Q: The target is glucose-1-phosphate thymidylyltransferase from Chloroflexota, possibly just one domain of it: MFAPNDFFDLSNFEHRVIFEDPRVRNVWDVLKLIDDYLNAILEPQILGQVDPRAYLIGEQIYIAPGARVEAGAYITGPTYIGAGSVVRHGAYIRGKALVGQNCVVGHDTEVKNAIFLNDAKAGHFAYVGDSILGNKVNLGAGTKLANFKLRGTEIRLRIDGKIIPTGLRKFGAILGDDVSLGCNTVCNPGALVGPRSGAHALSLISGYHSAESLIKNQRT

The starting binder is a nanobody, numbered sequentially like the target: QVQLQESGGGLVQAGGSLRLSCAASGRTSSIFRMGWFRQAPGKEREFVATILVVRGKEYYTDSVKGRFTISRDNAKNTVYLQMNSLKPDDTAVYYCAAKTLFTKLYNRPELFEYWGQGTQVTVSS

This is the structural model for those sequences.
């Protein structure tokens, strides 16, 4: 069992109710709920500072007070940008994006069907699809969370010799609180990284890594 | 499992005020929306006010707008209904309700999963 509380402290997350839904048996089950949740809570409203040269496409977008959206950012809905978060120049938010407080969706970072808990940063050239970034997660520049197997089959997790079907054909990564990934890290589909773990630059991450792991490149 | 317990009902003269409370217990972290419905004798249960737990968006039936205020104490998992300028037509049993299902529908009693026992509010002329 991989419960949300194994990865995240939800006590200060405004949207913690999404993790408490009865349909959430394992933490990745939340990925199927993001669209329904956003459609239920969104009041289209721009209360933050949005540059007139940003592209907000459609009406299902909420930008909280104290949030900033820079020129050249491109946002489609449903999208919720929490208080104090910044969407940088060239960011591409493709909808189903639930961004918590004080986050960074950085320059040329692409996001879809994803949750950023509080203080999470994907600052530079990242891909964050079908993923959850815990509180204070930092993605080094160029980090990609691959969400789709080359053969297009169901993502199944191999953990301690057991095969766990996820029911998902798209599943990037779930990164626990305070995970820090070095530049140009790649996660294979379905990566689960426990809280306070780290990875060096150019790491390839597959499968489950427990809390406080240091993930290193394998060398021949 | 969510349990709801109302308090604060009673008899009040027209023009007066009452404050209802609804304390939630059990699996309260799953509550998506809470609020108040009322039922007068011989009538169907009707929407009064609900609040979305996320960001506290408030919804009111037209006949109570400007007179009633719903609020929520996040720390206590308690919802309040402040009822001012009460009229005899406000006489009813007031029920607290809670819902876990994610929908935009905020006022349909059949979509609320959990209910309190009700508290009587009587407004005399």
């Amino acid at each position: 069992m991989f419960a949300p509380n194994d990865f995240f402290d939800l006590s200060n997350f405004e949207h913690r109710v999404i993790f408490e839904d009865p349909r959430v048996r394992n933490v990745w089950d939340v990925l199927k709920l993001i669209d329904d949740y956003l459609n239920a809570i969104l009041e289209p409203q721009i209360l933050g500072q949005v540059d007139p040269r940003a592209y907000l496409i459609g009406e299902q977008i909420y930008i909280a007070p104290g949030a900033r959206v820079e020129a050249g950012a491109y946002i489609t809905g449903p999208t919720y940008i929490g208080a104090g978060s910044v969407v940088r120049h060239g960011a591409y938010i493709r909808g189903k994006a639930l961004v918590g407080q004080n986050c960074v969706v950085g320059h040329d970072t692409e996001v879809k069907n994803a949750i950023f808990l509080n203080d999470a940063k994907a600052g530079h050239f990242a891909y964050v699809g079908d993923s959850i970034l815990g509180n204070k997660v930092n993605l080094g520049a160029g980090t990609k969370l691959a969400n789709f197997k080359l053969r297009g089959t169901e993502i199944r997790l191999r953990i301690d010799g057991k095969i766990i079907p996820t029911g998902l054909r798209k599943f990037g990564a779930i990164l626990g609180d305070d995970v820090s990934l070095g530049c140009n890290t790649v996660c294979n589909p379905g990566a689960l990284v426990g809280p306070r773990s780290g990875a060096h630059a150019l790491s390839l991450i597959s499968g489950y890594h427990s809390a406080e792991s240091l993930i290193k490149n394998q060398r021949t | 499992q969510v349990q709801l317990q109302e308090s604060g009902g009673g008899l009040v003269q027209a023009g007066g005020s009452l404050r209802l409370s609804c304390a939630a217990s059990g699996r309260t972290s799953s509550i998506f929306r809470m609020g108040w419905f009322r039922q007068a004798p011989g009538k169907e249960r009707e929407f009064v006010a609900t609040i979305l737990v996320v960001r506290g968006k408030e919804y009111y039936t037209d006949s109570v707008k400007g007179r009633f205020t719903i609020s929520r104490d996040n720390a206590k998992n308690t919802v309040y209904l402040q009822m001012n300028s009460l009229k005899p037509d406000d006489t009813a049993v007031y029920y607290c309700a809670a819902k876990t299902l994610f929908t935009k529908l905020y006022n349909r009693p059949e979509l609320f999963e959990y209910w309190g026992q009700g508290t009587q509010v009587t407004v005399s002329s």

How does it sit?

A: Its CDR loops cover a largely helical patch. In CDR1, Ser29 hydrogen-bonds to the target's Glu20, and Phe32 rests on Tyr37, Ala40 and Ile41. In CDR2, Leu52 meets Ile41, Arg55 hydrogen-bonds to Tyr62 and Tyr80, and Lys57 forms a salt bridge with Glu43. In CDR3, Phe102 lies against Val17, Ile18, Asp21 and Tyr37, and Lys104 against Asn39 and Ala40. All structures and outcomes here come from comparing computed models, not from measurement.

Q: In S30Q+L52I+F102H+T103Q, the binder's Leu52 and Phe102 are packed against the target, while Ser30 grazes Val17 and Glu20, and Thr103 grazes Ala40. Does predicted binding strengthen?

A: No, it weakens greatly, and no reliable pose emerges. Histidine may be too polar for Phe102's site, but the mutations cannot be separated.

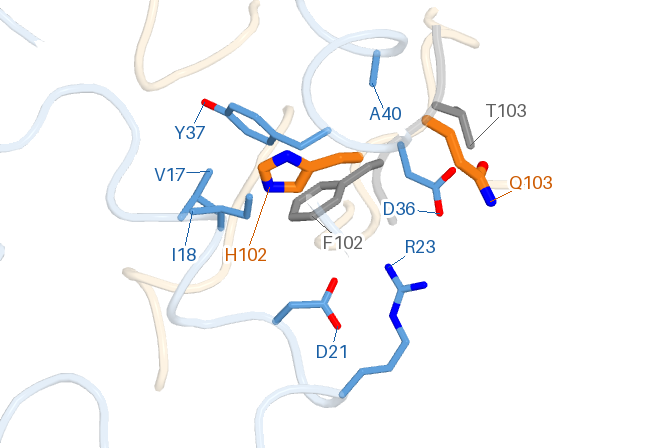
F102H+T103Q overlaid on the earlier pose near the target's Ile18, Tyr37 and Ala40, with old side chains gray, new ones orange and target residues blue. Each close-up shows one of several predicted models, with close polar atoms joined by dashes; only those that persist from model to model count as bonds in the text.

Q: The binder's Ile31 brushes Val17, and Lys104 lies on Asn39 and Ala40. Would I31F+K104I make predicted binding worse or better?

A: Much worse. The placement becomes uncertain, so contacts cannot explain why.

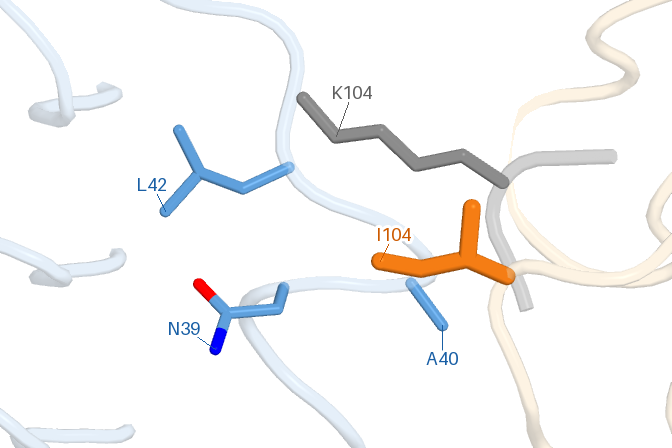
K104I beside the target's Asn39, Ala40 and Leu42.

Q: S30Q+F32W+V54R+K104M replaces the binder's Ser30, Lys104, the packed Phe32, and Val54, which skims Glu14, His15, Val17 and Tyr37. Is modelled binding stronger or weaker?

A: Far weaker, with no dependable pose. Tryptophan and arginine may crowd the helices, though neither is tested alone.

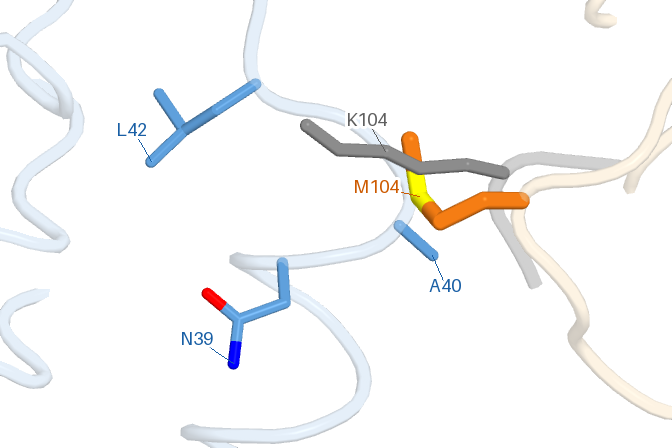
K104M overlaid on the earlier pose near the target's Asn39 and Ala40.

Q: S30K+V54S+F102R+K104Y changes the binder's lightly touching Ser30 and Val54 and its packed Phe102 and Lys104. Is tighter binding expected?

A: No, much weaker binding is expected, and the pose is unresolved. Putting a charge against Val17 and Ile18 is one possible cost.

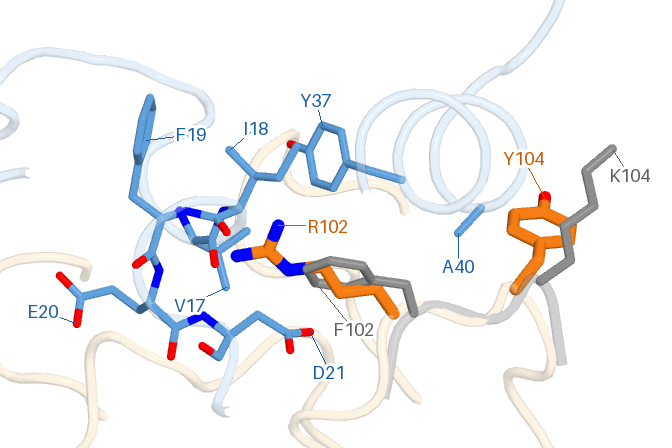
K104Y+F102R overlaid on the earlier pose near the target's Ile18, Asp21, Tyr37 and Ala40.

Q: S30T+F102Y adds a methyl to the binder residue grazing Glu20 and a hydroxyl to the ring on Val17, Ile18, Asp21 and Tyr37. Worse or better in the model?

A: Far worse. Thr30 packs on Glu20, and Tyr102 hydrogen-bonds to the backbone of Val17 and Ile18. Other polar contacts appear, but Ser29 loses its bond to Glu20 and Leu52 leaves Ile41. The binder may be shifting to accommodate the additions, at a cost that new hydrogen bonds do not repay.

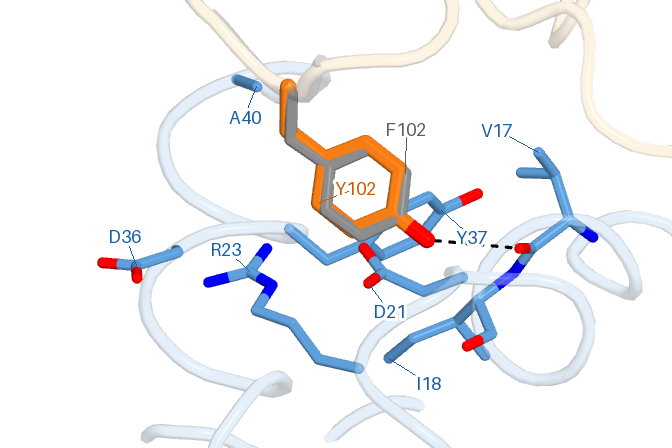
F102Y among the target's Val17, Ile18, Asp21 and Tyr37.

Q: The binder's Val54 skims the patch around His15, and Tyr59 just reaches Glu43. With V54R+Y59R, is predicted binding stronger or weaker?

A: Much weaker, without a trustworthy pose. Despite the nearby glutamates, arginine may be too large for position 54.

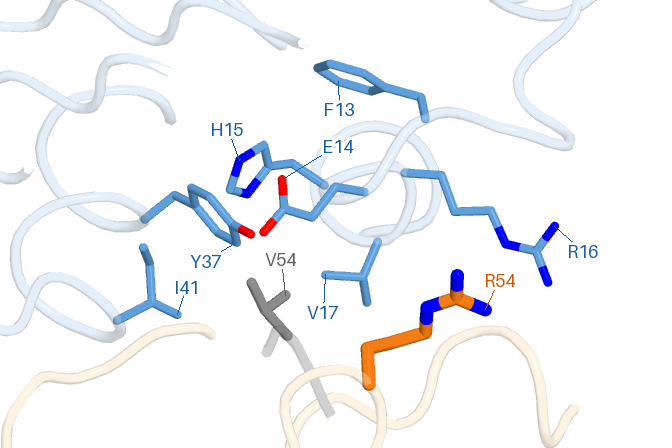
V54R near the target's Glu14, His15, Val17 and Tyr37.

Q: R55L+T103S replaces the binder's Arg55, bonded to Tyr62 and Tyr80, and Thr103, which brushes Ala40. Does computed binding strengthen?

A: Yes, and this becomes the working design. Leu55 gives up the hydrogen bonds and packs on Ile41 and Tyr80, while Ser103 still brushes Ala40. The binder's Arg27 gains a salt bridge to Glu20, Arg33 bonds to Ala40's backbone, and Val54 meets His15. Leucine plausibly suits this hydrophobic spot, though Ser103 may contribute.

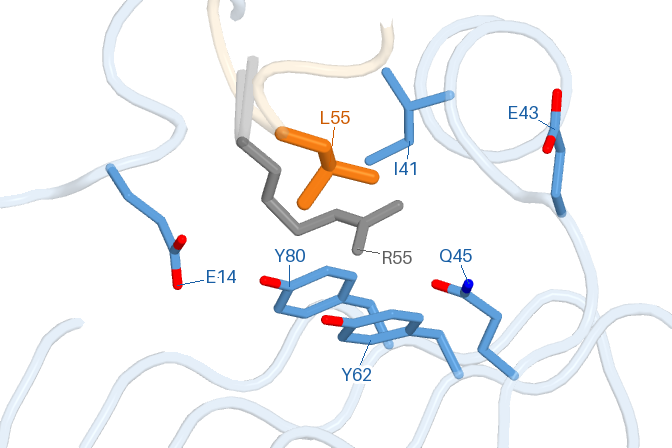
R55L beside the target's Ile41, Tyr62 and Tyr80.

Q: The binder's Phe32 now covers Val17, Tyr37, Ala40 and Ile41, and Lys57 pairs with Glu43. Would F32L+K57R worsen or improve the prediction?

A: It improves it, and both mutations are kept. Leu32 touches the same residues only lightly. Arg57 retains the salt bridge and adds a hydrogen bond to Gln45, and Tyr59 settles against Glu43. The binder's Leu101 loses contact with Pro22, and Lys104 with Asn39. Arginine's broader polar reach, less crowding at 32, or both could be responsible.

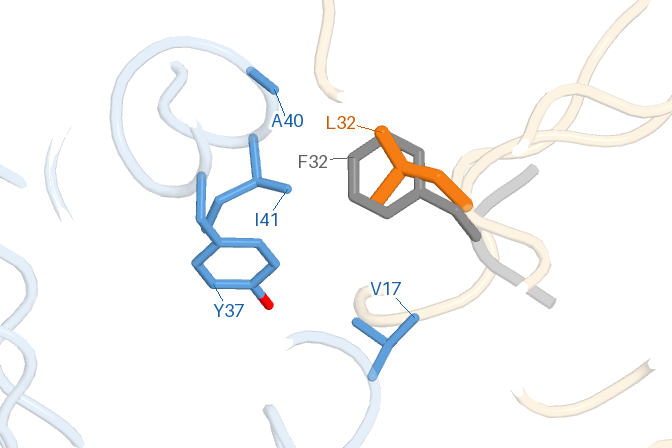
F32L facing the target's Val17, Tyr37, Ala40 and Ile41.

Q: In V54A+E58L+K99Q+R108N, the binder's Val54 rests on His15 and Ile41, while the others have no lasting target contact. Stronger or weaker, as modelled?

A: Stronger, so all of these enter the working design. Ala54 only grazes Glu14 and Tyr37, the others still make no steady contact, and Arg57 loses its bond to Gln45. The contacts do not explain the gain; a closer fit or altered loop shape might.

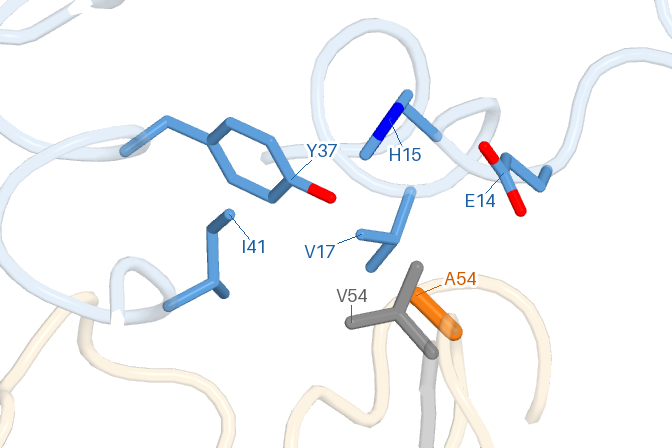
V54A near the target's Glu14, His15, Tyr37 and Ile41.

Q: L32F+A54V restores the binder's original residues where Leu32 lightly touches Val17, Tyr37, Ala40 and Ile41, and Ala54 grazes Glu14 and Tyr37. Does predicted binding rise?

A: No, it falls. Phe32 packs on Tyr37, Ala40 and Ile41, Val54 on His15, and Phe102 on Val17. However, Arg33 loses its bond to Ala40, Leu55 leaves Glu14, and Tyr59 stops packing on Glu43. Extra bulk at one or both positions may hold neighboring residues away from the target.

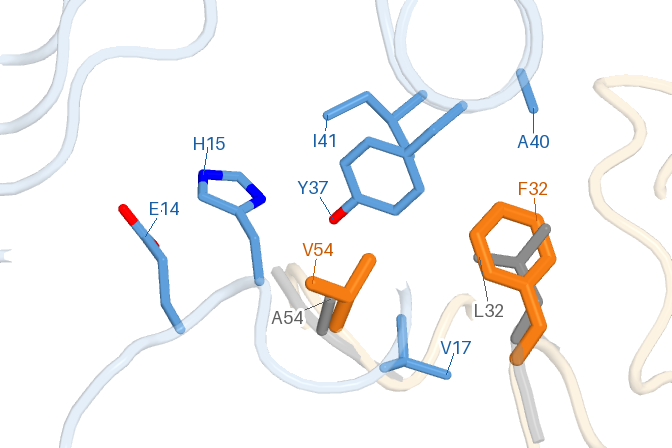
L32F+A54V against the target's His15, Tyr37, Ala40 and Ile41.

Q: The binder's Ser29 hydrogen-bonds to Glu20, and Leu55 nestles among Glu14, His15, Ile41 and Tyr80. Is S29K+L55H expected to bind worse or better?

A: Much worse. Lys29 touches Glu20 without a hydrogen bond or salt bridge. His55 bonds to Glu14 and keeps Tyr80, but loses His15 and Ile41. Both the lost serine bond and the lost nonpolar packing could matter.

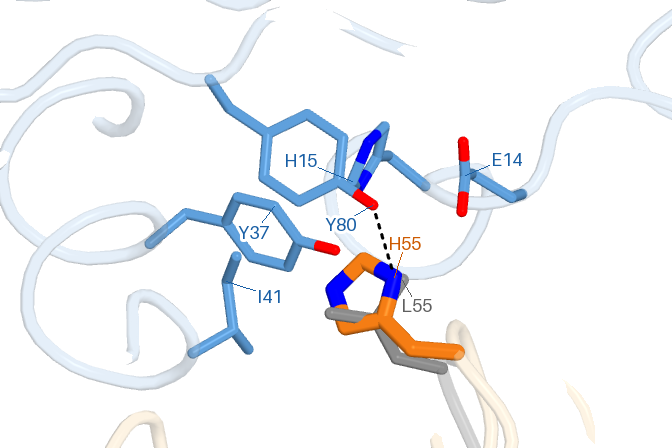
L55H among the target's Glu14, His15, Ile41 and Tyr80.

Q: S30R+L52E+F102G+S103N replaces the binder's Ser30 on Glu20, Leu52 on Ile41, Ser103 near Ala40, and Phe102, now on Ile18, Asp21, Leu33, Asp36 and Tyr37. Stronger or weaker in the prediction?

A: Far weaker, with no settled pose. Removing the ring and putting a charge against Ile41 would both plausibly undermine hydrophobic packing.

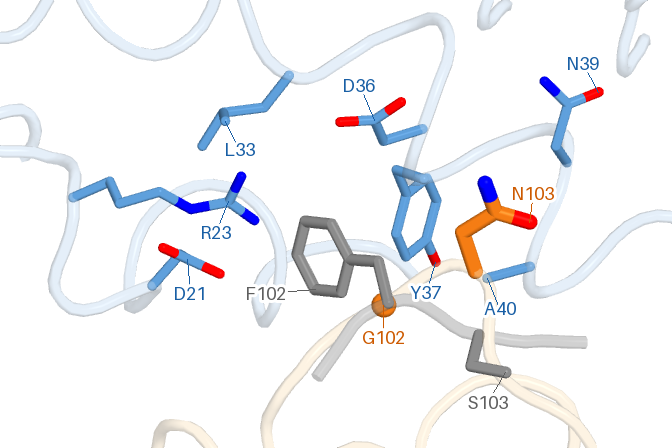
F102G+S103N overlaid on the earlier pose near the target's Leu33, Tyr37 and Ala40.

Q: The binder's Arg57 pairs with Glu43 and bonds to Ile41's backbone, and Lys104 rests on Ala40. Does R57S+K104G strengthen modelled binding?

A: No, it weakens it sharply. Ser57 scarcely reaches Glu43, and Gly104 only skims Asn39 and Ala40, although Arg27 gains contact with Pro22. Losing the salt bridge is a likely cost, and losing lysine's packing may add to it.

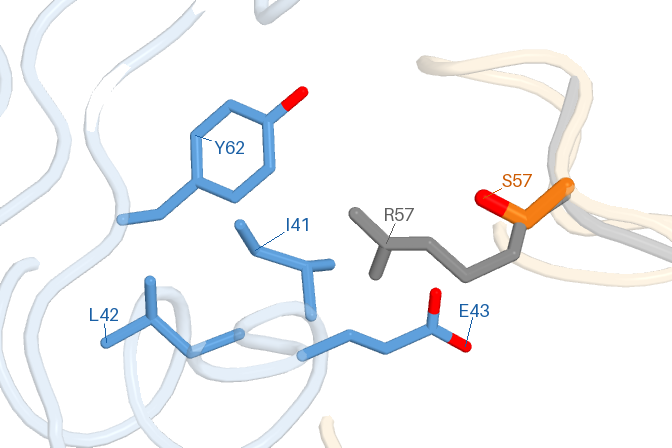
R57S beside the target's Ile41 and Glu43.

Q: The binder's Arg27 hydrogen-bonds to Glu20's backbone, and Tyr59 bonds to and packs on Glu43. Would R27S+Y59R be predicted to bind worse or better?

A: Neither; it is about equal, and the working design stays. Ser27 has no steady contact, while Arg59 forms a salt bridge with Glu43. The changes may offset each other, or both may matter little. Tolerance of Arg59 here also points toward Arg54 as the trouble in V54R+Y59R, although the background differs.

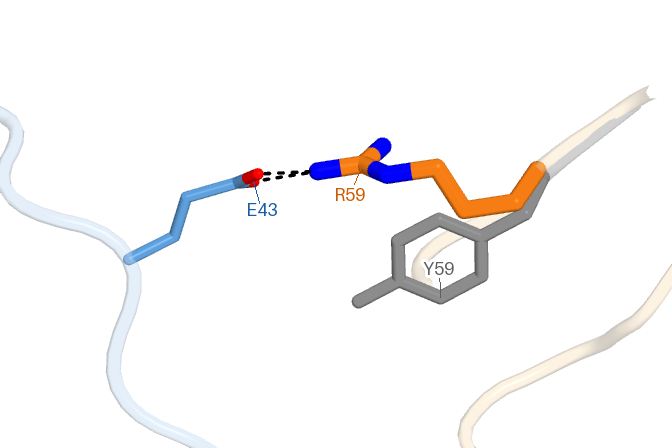
Y59R beside the target's Glu43.

Q: L55V+Y59W+F102Y+K104L alters the binder's contacts with Ile41 and Tyr80, with Glu43, with Ile18 and Tyr37, and with Ala40, respectively. Is computed binding stronger or weaker?

A: Much weaker, and the pose is unreliable. Tyr102 again accompanies a large predicted loss, but again it is not isolated.

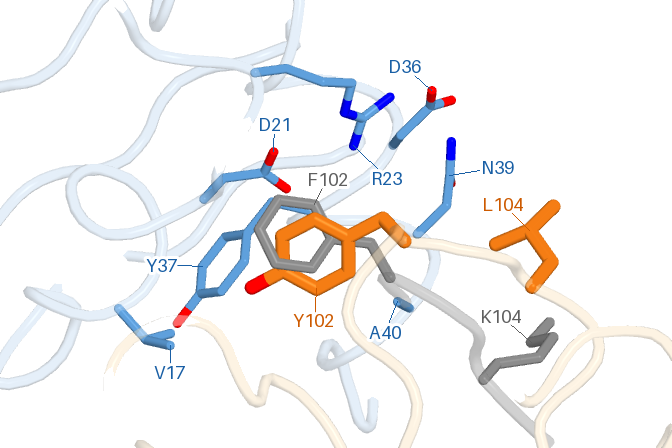
F102Y+K104L overlaid on the earlier pose near the target's Asp21, Tyr37 and Ala40.

Q: R57F+Y59L replaces the binder's arginine and tyrosine that engage Glu43. Does predicted binding improve?

A: No, it drops steeply. Phe57 packs on Glu43 and Tyr62 but loses the salt bridge and the bond to Ile41's backbone, and Leu59 has no lasting contact. Nonpolar side chains probably leave the carboxylate without the partners it needs.

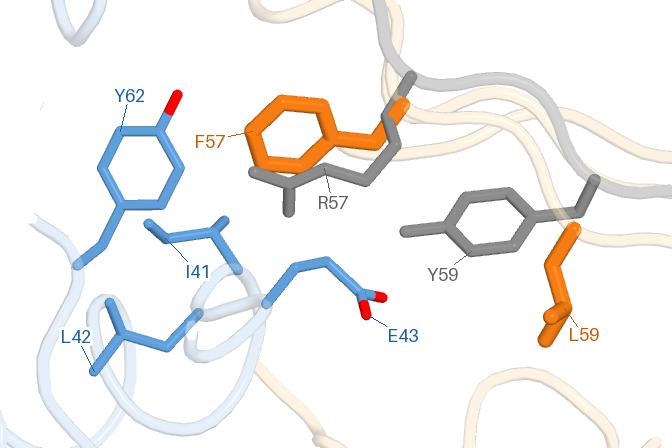
R57F+Y59L near the target's Ile41, Glu43 and Tyr62.

Q: Which design is best overall?

A: The one carrying F32L+V54A+R55L+K57R+E58L+K99Q+T103S+R108N, which is predicted to bind far better than the start, with a confidently modelled interface: QVQLQESGGGLVQAGGSLRLSCAASGRTSSILRMGWFRQAPGKEREFVATILVALGRLYYTDSVKGRFTISRDNAKNTVYLQMNSLKPDDTAVYYCAAQTLFSKLYNNPELFEYWGQGTQVTVSS

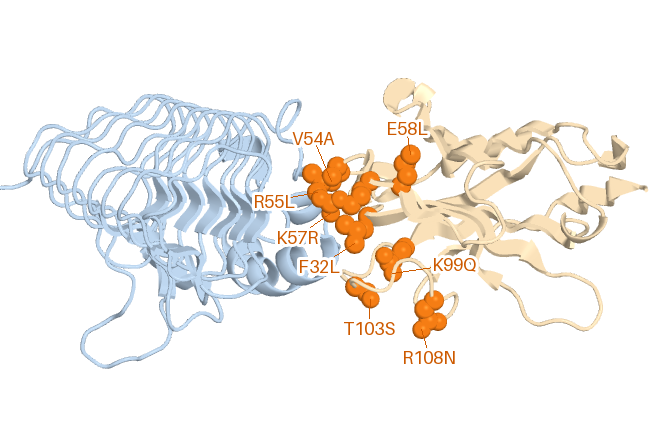
The final complex, with the target pale blue, the binder pale orange and side chains that differ from the start as orange spheres.

Q: What does this target want from a binder?

A: The predictions favor a hydrophobic center with polar partners at its edges. The binder's Phe102 covers the target's Ile18, Leu33 and Tyr37, Leu52 meets Ile41, and Leu55 spans His15, Ile41 and Tyr80. The target's Glu43 is best served by arginine at 57, with tyrosine or arginine at 59. Ser29 and Ser30 meet Glu20, while Arg33 and Lys104 engage Ala40. The smaller pairing of Leu32 and Ala54 is preferred over phenylalanine and valine.

The predictions argue against extra bulk at 32 and 54, nonpolar residues facing Glu43, and trading packing for hydrogen bonds. Every mutant that replaces Ser30, Leu52, Phe102 or Lys104 fares far worse, so these are worth keeping, though each was only changed alongside other residues.